# Designing a minibinder against an Escherichia DUF4222 protein

The target is a DUF4222 domain-containing protein from Escherichia.

Target sequence: MSDDIFIPGPDQQYLDDHGTRVTVISTEENRVIFMREGYPHPCMRPLCNFMSKFHLIQNPPSPASHSQTESE

Starting binder: MSSEKEALEFARRLLRKLKRSARRSSEYSEVSRILDKYEDKILRRAVKEFRGLGPDPKVEIFASRLYMLLKENGIKDLEFIDILWEQ

In silico complex, binder last:
């Protein structure tokens, strides 16, 4: 799912150019629904606009069941 | 204050653009009714939330709050809102 990997997914965290943290709720029909840190209402942007202004911090951590590579 | 007046003018411009775009929605009659019903609340909330923001965050907050309002009122065809980021 190489193309799907590049679209925002649930629980992924992004930063904007000013350091504001957001957490993705969902991506549907070319729009991203997300929560801004400190703002209690869902936010929305078109997908292209979101991707141009926000940058993925890292993949969300998995539950502990995914730690086999790090168990050394 | 001129800052509050500017915020209101910006919010009214966004709302007019949105109302024109809503004519493309298959649910235009209901969208129009909801926007008219809540227009004062929409504008007053936008003026408060616009404080200290540049144009791009104003569009985001305005569009986000309207998106959620319309969804809560049962609107399914919401693509017309994307007009606020076009141009």
């Amino acid at each position: 799912m190489s193309d799907d990997i590049f679209i925002p997914g649930p629980d992924q965290q992004y930063l904007d150019d000013h350091g504001t943290r957001v957490t993705v709720i969902s991506t549907e029909e070319n729009r991203v629904i997300f929560m801004r840190e400190g703002y209690p209402h869902p936010c929305m942007r078109p997908l292209c606009n979101f991707m141009s202004k926000f940058h993925l911090i890292q993949n969300p951590p998995s539950p502990a069941s995914h730690s086999q590579t790090e168990s050394e | 204050m001129s800052s509050e007046k500017e915020a209101l003018e910006f919010a009214r411009r966004l709302l007019r653009k949105l109302k024109r775009s809503a004519r493309r929605s298959s649910e235009y009659s209901e969208v129009s009714r909801i926007l008219d019903k809540y227009e004062d609340k929409i504008l007053r909330r936008a003026v408060k939330e616009f404080r200290g923001l540049g144009p791009d965050p104003k569009v985001e907050i305005f569009a986000s709050r309207l998106y959620m309002l319309l969804k809560e009122n049962g609107i399914k065809d919401l693509e017309f809102i994307d007009i606020l980021w076009e141009q």

Every structure and binding outcome here is a computed prediction, and none has been measured.

## E60K+L78R

In the starting binder, our reference, Glu60 forms salt bridges with target Arg36 and Arg45 and packs against Phe34, while Leu78 grazes target Arg31. The predicted result for E60K+L78R is a large loss of binding. No reliable pose emerges. Both mutations put positive charge near target arginines, so either could be responsible.

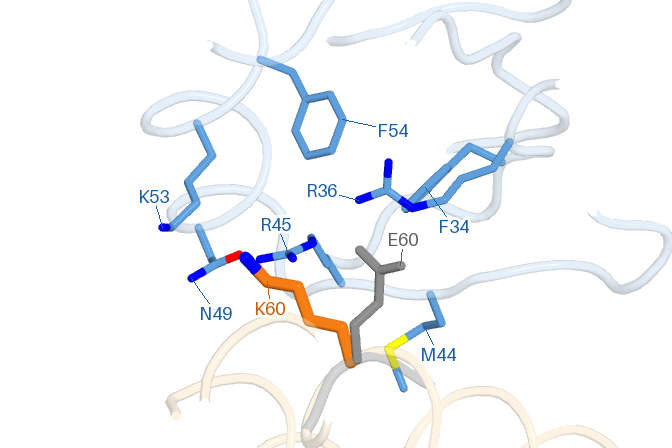
E60K laid onto the earlier pose near target Arg36 and Arg45, with the old side chain gray, the new one orange and target residues blue. Dashes in these pictures mark polar contacts in a single prediction; the description keeps to bonds found in a majority of the models.

## E60W

Here only Glu60, the partner of target Arg36 and Arg45, changes. With E60W, the modelled complex seems far more loosely bound. Its pose is uncertain, but a bulky, neutral indole presumably cannot replace a carboxylate between two arginines.

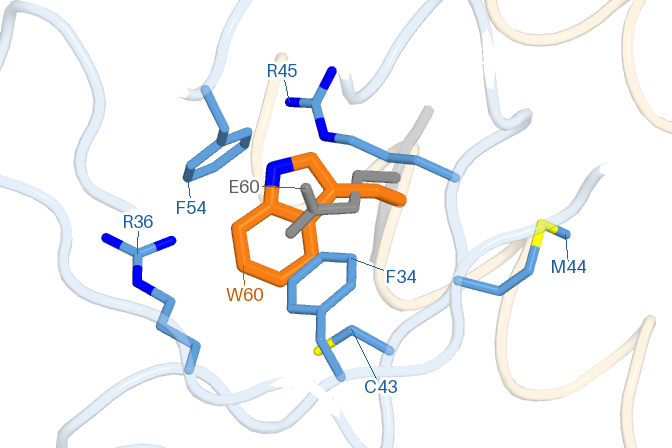
E60W beside target Phe34, Arg36 and Arg45.

## L78A+D82Q

Binder Leu78 brushes target Arg31, and Asp82 forms a salt bridge with it. L78A+D82Q is predicted to be about equivalent to the reference. Ala78 has no lasting contact, Gln82 packs against target Pro46, and binder Glu79 gains a hydrogen bond to target Asn30. These contacts may offset the lost bridge.

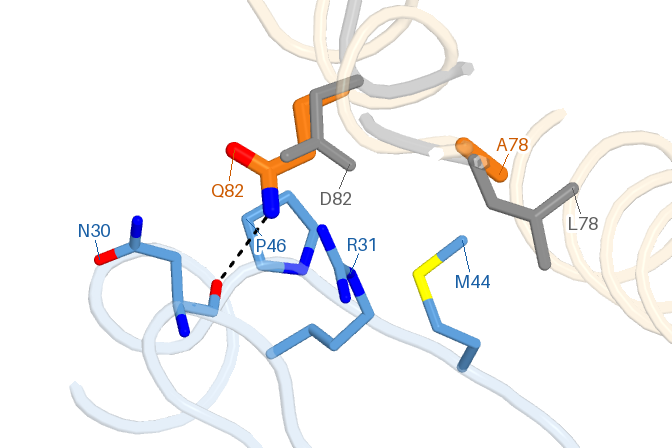
L78A+D82Q near target Asn30, Arg31 and Pro46.

## R65K

Binder Arg65 lies against target His41 and hydrogen-bonds to it. With R65K, predicted binding is essentially unaffected. Lysine only skims target Tyr39 and His41, suggesting that the arginine's contacts add little.

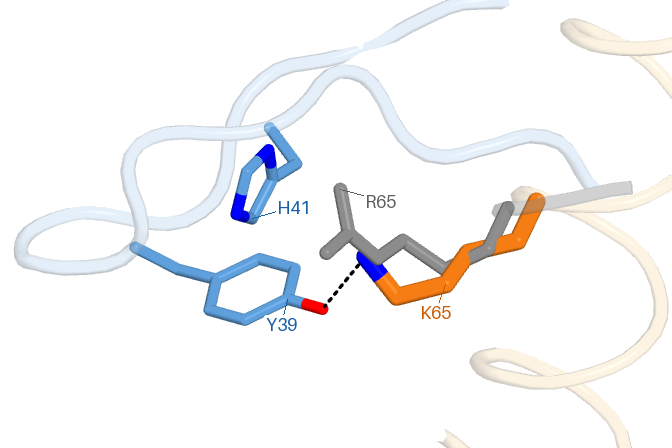
R65K beside target Tyr39 and His41.

## E60T+S64N

Next to binder Glu60 and its arginine partners, Ser64 rests on target Cys43 and hydrogen-bonds to the Met44 backbone. E60T+S64N sharply decreases predicted affinity. Thr60 packs against target Cys43 and Arg45 and makes a backbone hydrogen bond with Met44, while Asn64 contacts Pro42, Cys43 and Met44. Both salt bridges at position 60 vanish, as do binder Glu49's bond to target Tyr39 and Arg65's contacts with His41. The missing charge is a likely cause, though Asn64 may contribute.

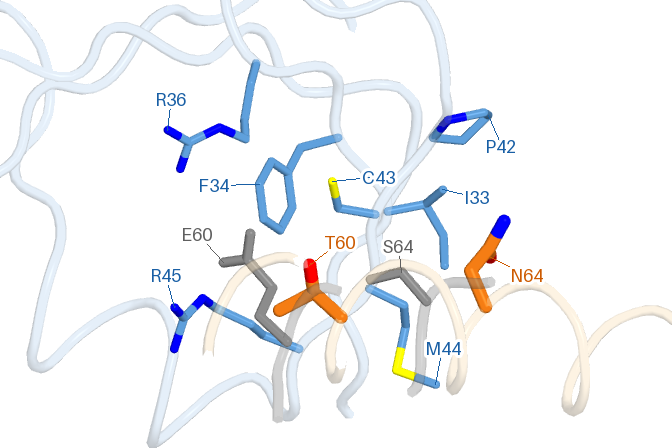
E60T+S64N near target Arg36, Cys43, Met44 and Arg45.

## L78K

Leu78 sits in a binder loop, just within reach of target Arg31. For L78K, the prediction is a large loss relative to the reference. No dependable pose is found. Since alanine was tolerated here alongside D82Q, the likelier problem is positive charge near Arg31 rather than the missing leucine.

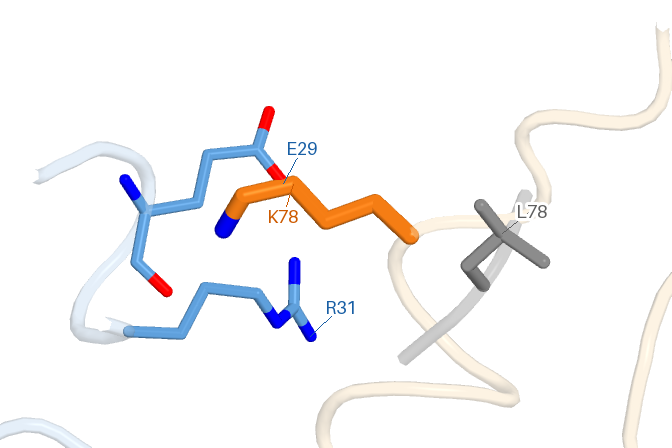
L78K laid onto the earlier pose near target Glu29 and Arg31.

## D56E+E60K

Binder Asp56 and Glu60 both pair with target Arg45, and Glu60 also with Arg36. With D56E+E60K, the complex seems much less tightly bound in the prediction. The binder finds no convincing placement. D56E preserves charge, so the reversal at position 60 is the stronger suspect, although neither mutation is isolated.

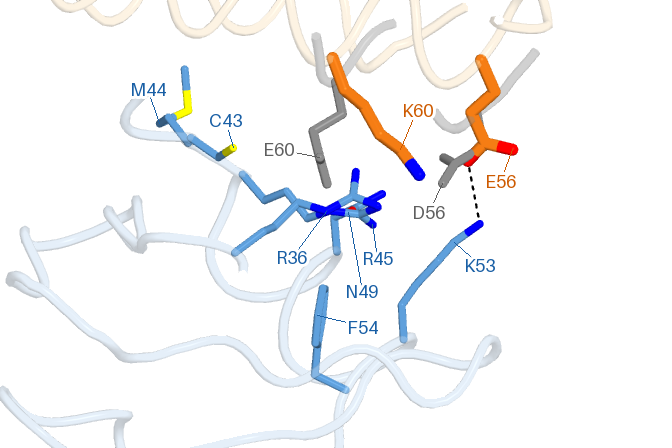
D56E+E60K near target Arg36, Arg45 and Lys53.

## I34V

Ile34, in the binder's second helix, has no regular contact with the target. Compared with the reference, I34V comes out about equal in predicted binding. Valine also stays off the interface, so losing one methyl group probably matters little.

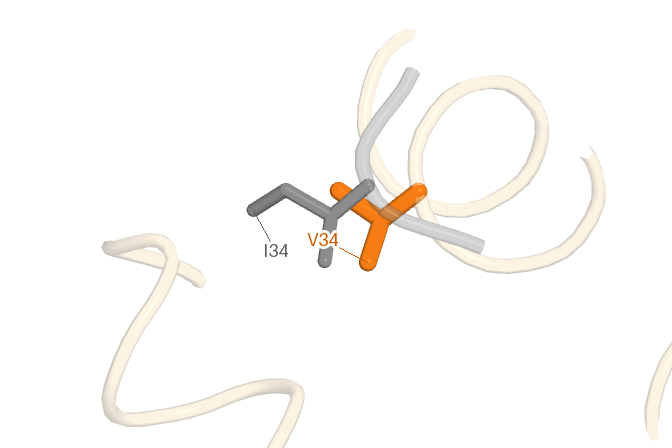
I34V, with no target residue near enough to draw.

## E60D+R65Y

Binder Glu60 bridges target Arg36 and Arg45, and Arg65 engages His41. With E60D+R65Y, predicted binding suffers. Asp60 keeps both salt bridges and touches target Cys43 but loses Phe34. Tyr65 makes no steady contact, while binder Pro57 now meets target Arg36. The shorter acid may fit less well, but the tyrosine could also be responsible.

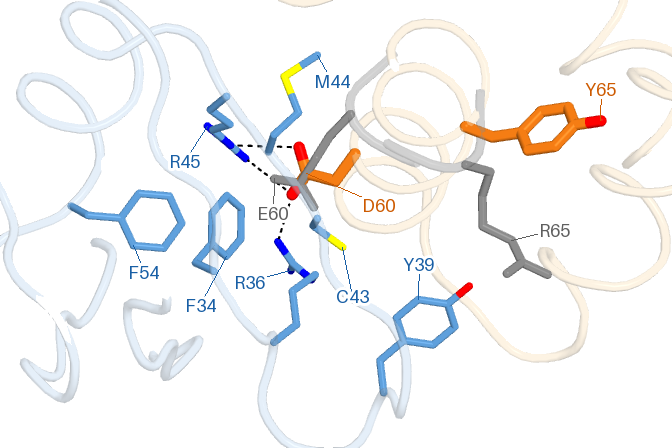
E60D+R65Y near target Phe34, Arg36, Tyr39 and Arg45.

## R65M

This mutant removes the charge of binder Arg65, which hydrogen-bonds to target His41. R65M does not appreciably alter predicted affinity. Met65 makes no lasting contact. Binder Glu49 switches from target Tyr39 to His41, Leu53 settles against Tyr39, and Ser64 loses its bond to the Met44 backbone. This edge of the interface appears able to rearrange at little cost.

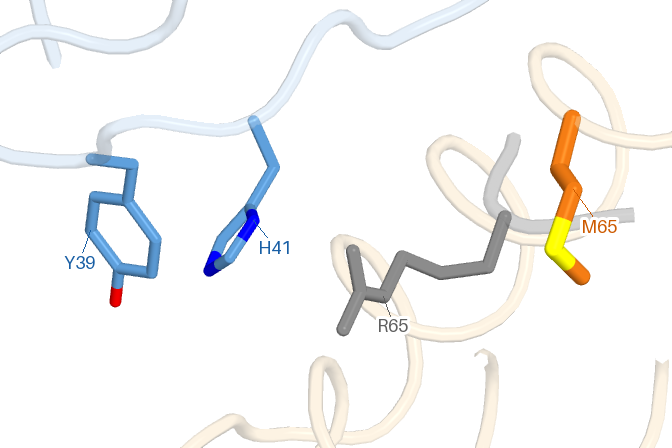
R65M beside target Tyr39 and His41.

## E60Y

Binder Glu60 combines packing on target Phe34 with salt bridges to Arg36 and Arg45. The computed result for E60Y is a loss relative to the reference. Tyrosine packs against those residues and Cys43, and hydrogen-bonds to Arg36, but cannot form salt bridges. Binder Tyr67 and Met68 also lose target Ile33 and Pro42, respectively. The hydrogen bond may explain why tyrosine fares less badly than tryptophan.

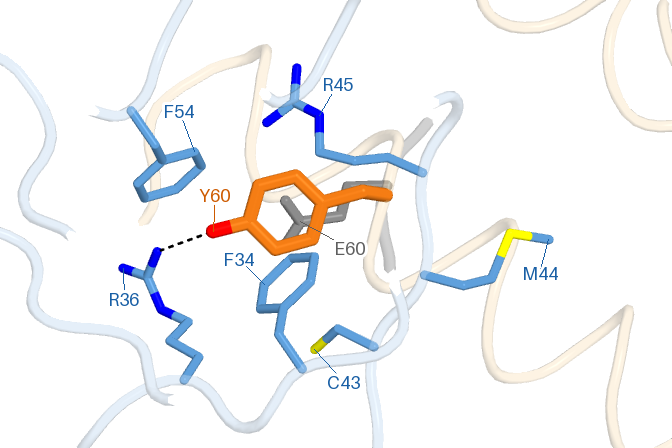
E60Y among target Phe34, Arg36, Cys43 and Arg45.

## E79A+W85F

In the binder's fourth helix, Glu79 grazes target Arg31, while Trp85 covers Met44, Arg45, Pro46 and Asn49. With E79A+W85F, the modelled complex seems more tightly bound, and this mutant becomes the reference. Both new residues keep the same partners, so the contacts do not explain the gain. The smaller ring might fit better, or alanine might stabilize the helix.

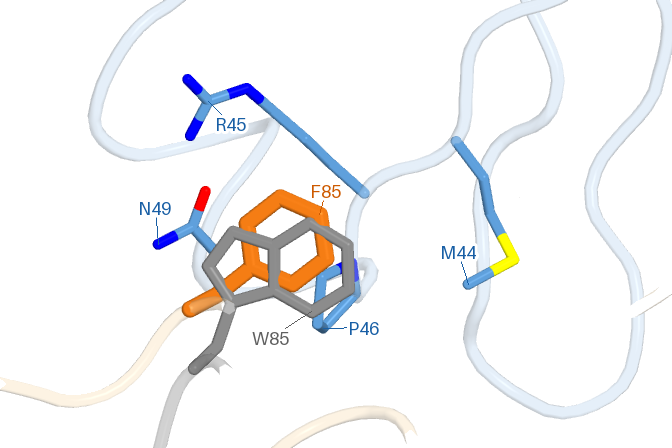
W85F against target Met44, Arg45, Pro46 and Asn49.

## F85M

Binder Phe85 now occupies the target patch of Met44, Arg45, Pro46 and Asn49. F85M is predicted to bind worse than the new reference. Methionine loses Met44, although its backbone hydrogen-bonds to Asn49. Binder Glu49 gains packing on target Tyr39, and Asp56 a salt bridge with Lys53. A flat ring probably covers this patch better than a flexible chain.

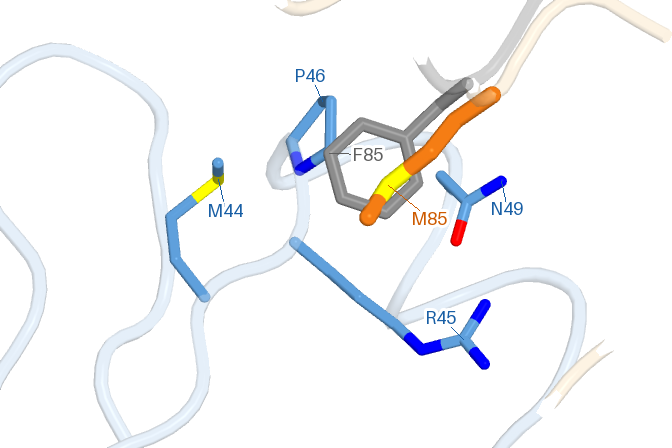
F85M beside target Met44, Arg45, Pro46 and Asn49.

## I61V+F85Y

Binder Ile61 leans on target His41, and Phe85 on Met44, Arg45, Pro46 and Asn49. With I61V+F85Y, predicted binding is largely unchanged. Val61 contacts target Tyr39 instead, while Tyr85 keeps the ring's packing and adds a hydrogen bond to the Met44 backbone. This fits a preference for aromatics, though the two mutations could offset each other.

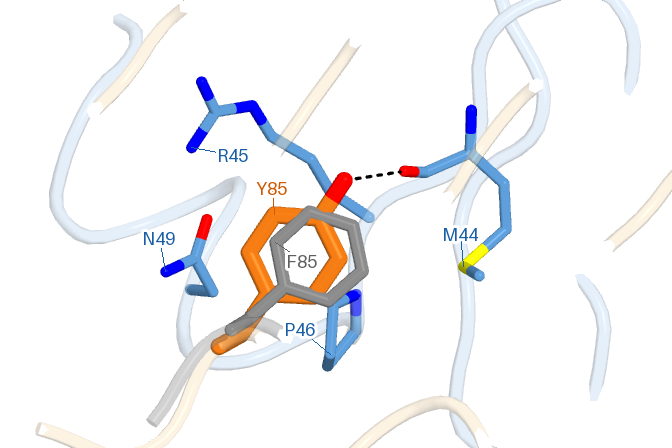
F85Y against target Met44, Arg45, Pro46 and Asn49.

## D56S

Asp56, in the binder's third helix, forms a salt bridge with target Arg45. D56S greatly reduces the expected affinity. Serine, short and neutral, hardly reaches the arginine. Glu60 is still present, so Arg45 apparently benefits from having both acids nearby.

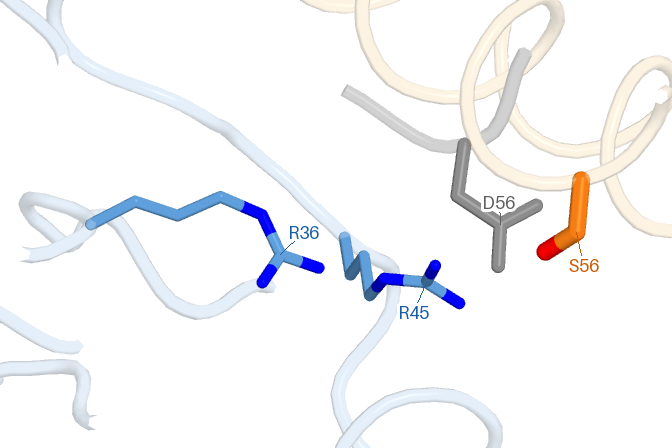
D56S near target Arg36 and Arg45.

## P57Y

Binder Pro57 rests against target Arg36. For P57Y, the prediction is rough parity with the reference. Tyrosine keeps that contact and adds a hydrogen bond to target Asp16. A bond at this outlying spot may gain little over bonding to water.

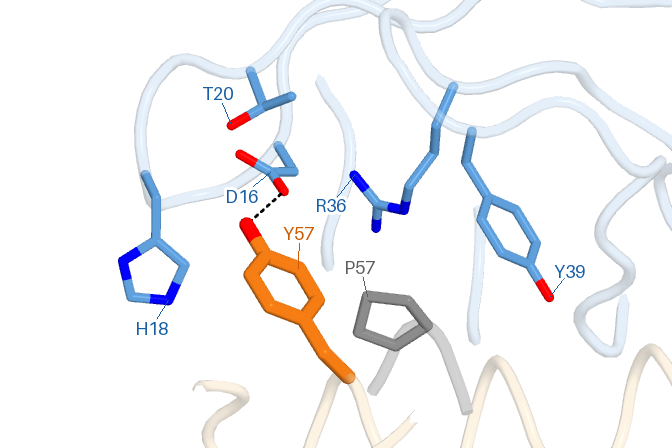
P57Y near target Asp16 and Arg36.

## M68F

Binder Met68 touched target Pro42 in the starting design but has no steady contact in the reference. With M68F, the predicted complex seems more tightly bound, and the mutation is kept. Phenylalanine packs against target Ile33, Pro42 and Cys43. The binder's own Arg45 gains a hydrogen bond to target His41 as Arg65 loses one, Glu49 packs against target Tyr39, and Tyr67 lets go of Ile33. The ring likely covers a hydrophobic patch that methionine left underused.

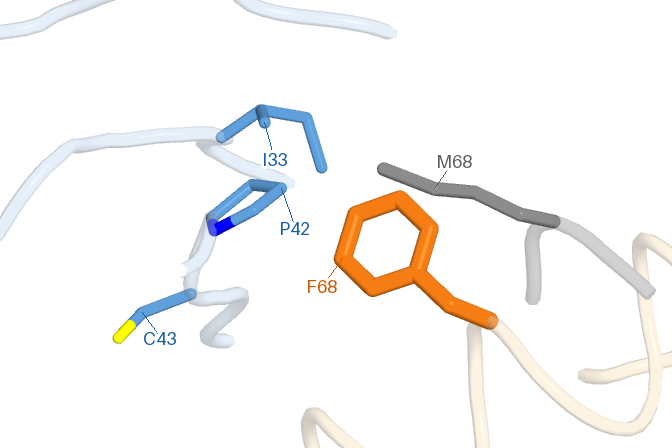
M68F against target Ile33, Pro42 and Cys43.

## The final design

The best design carries M68F+E79A+W85F. It is predicted to bind far better than the starting binder, with a confidently modelled interface.

Final binder: MSSEKEALEFARRLLRKLKRSARRSSEYSEVSRILDKYEDKILRRAVKEFRGLGPDPKVEIFASRLYFLLKENGIKDLAFIDILFEQ

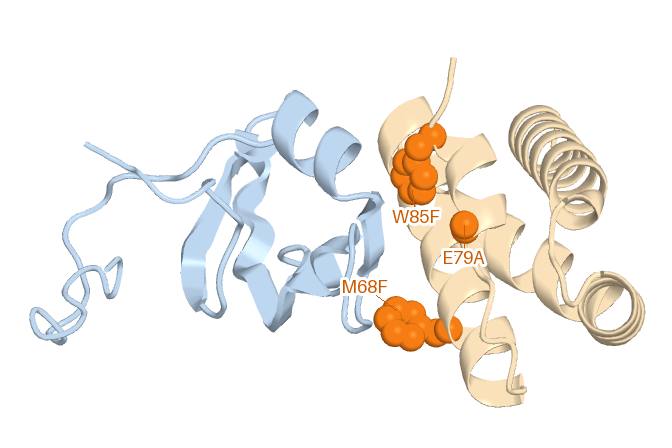
The final complex, with the target pale blue, the binder pale orange and the mutated side chains as orange spheres.

## What this target wants from a binder

The predictions favor acids facing target Arg36 and Arg45, supplied by binder Asp56 and Glu60. Serine at 56 and aromatics at 60 weaken predicted binding, and every mutant lacking Glu60 fares worse.

They also favor aromatic rings on two neighboring patches: phenylalanine at binder position 68 against target Ile33, Pro42 and Cys43, and phenylalanine or perhaps tyrosine at 85 against target Arg45, Pro46 and Asn49. Binder Ser64, Tyr67, Lys71 and Asp82 add contacts with target Met44, Glu28 and Arg31, though none is tested alone. Binder positions 34, 57 and 65 tolerate the single mutations tried.

On these predictions, avoid neutralizing the acidic pair, placing positive charge at binder positions 60 or 78 near the target's arginines, or trading the ring at 85 for methionine.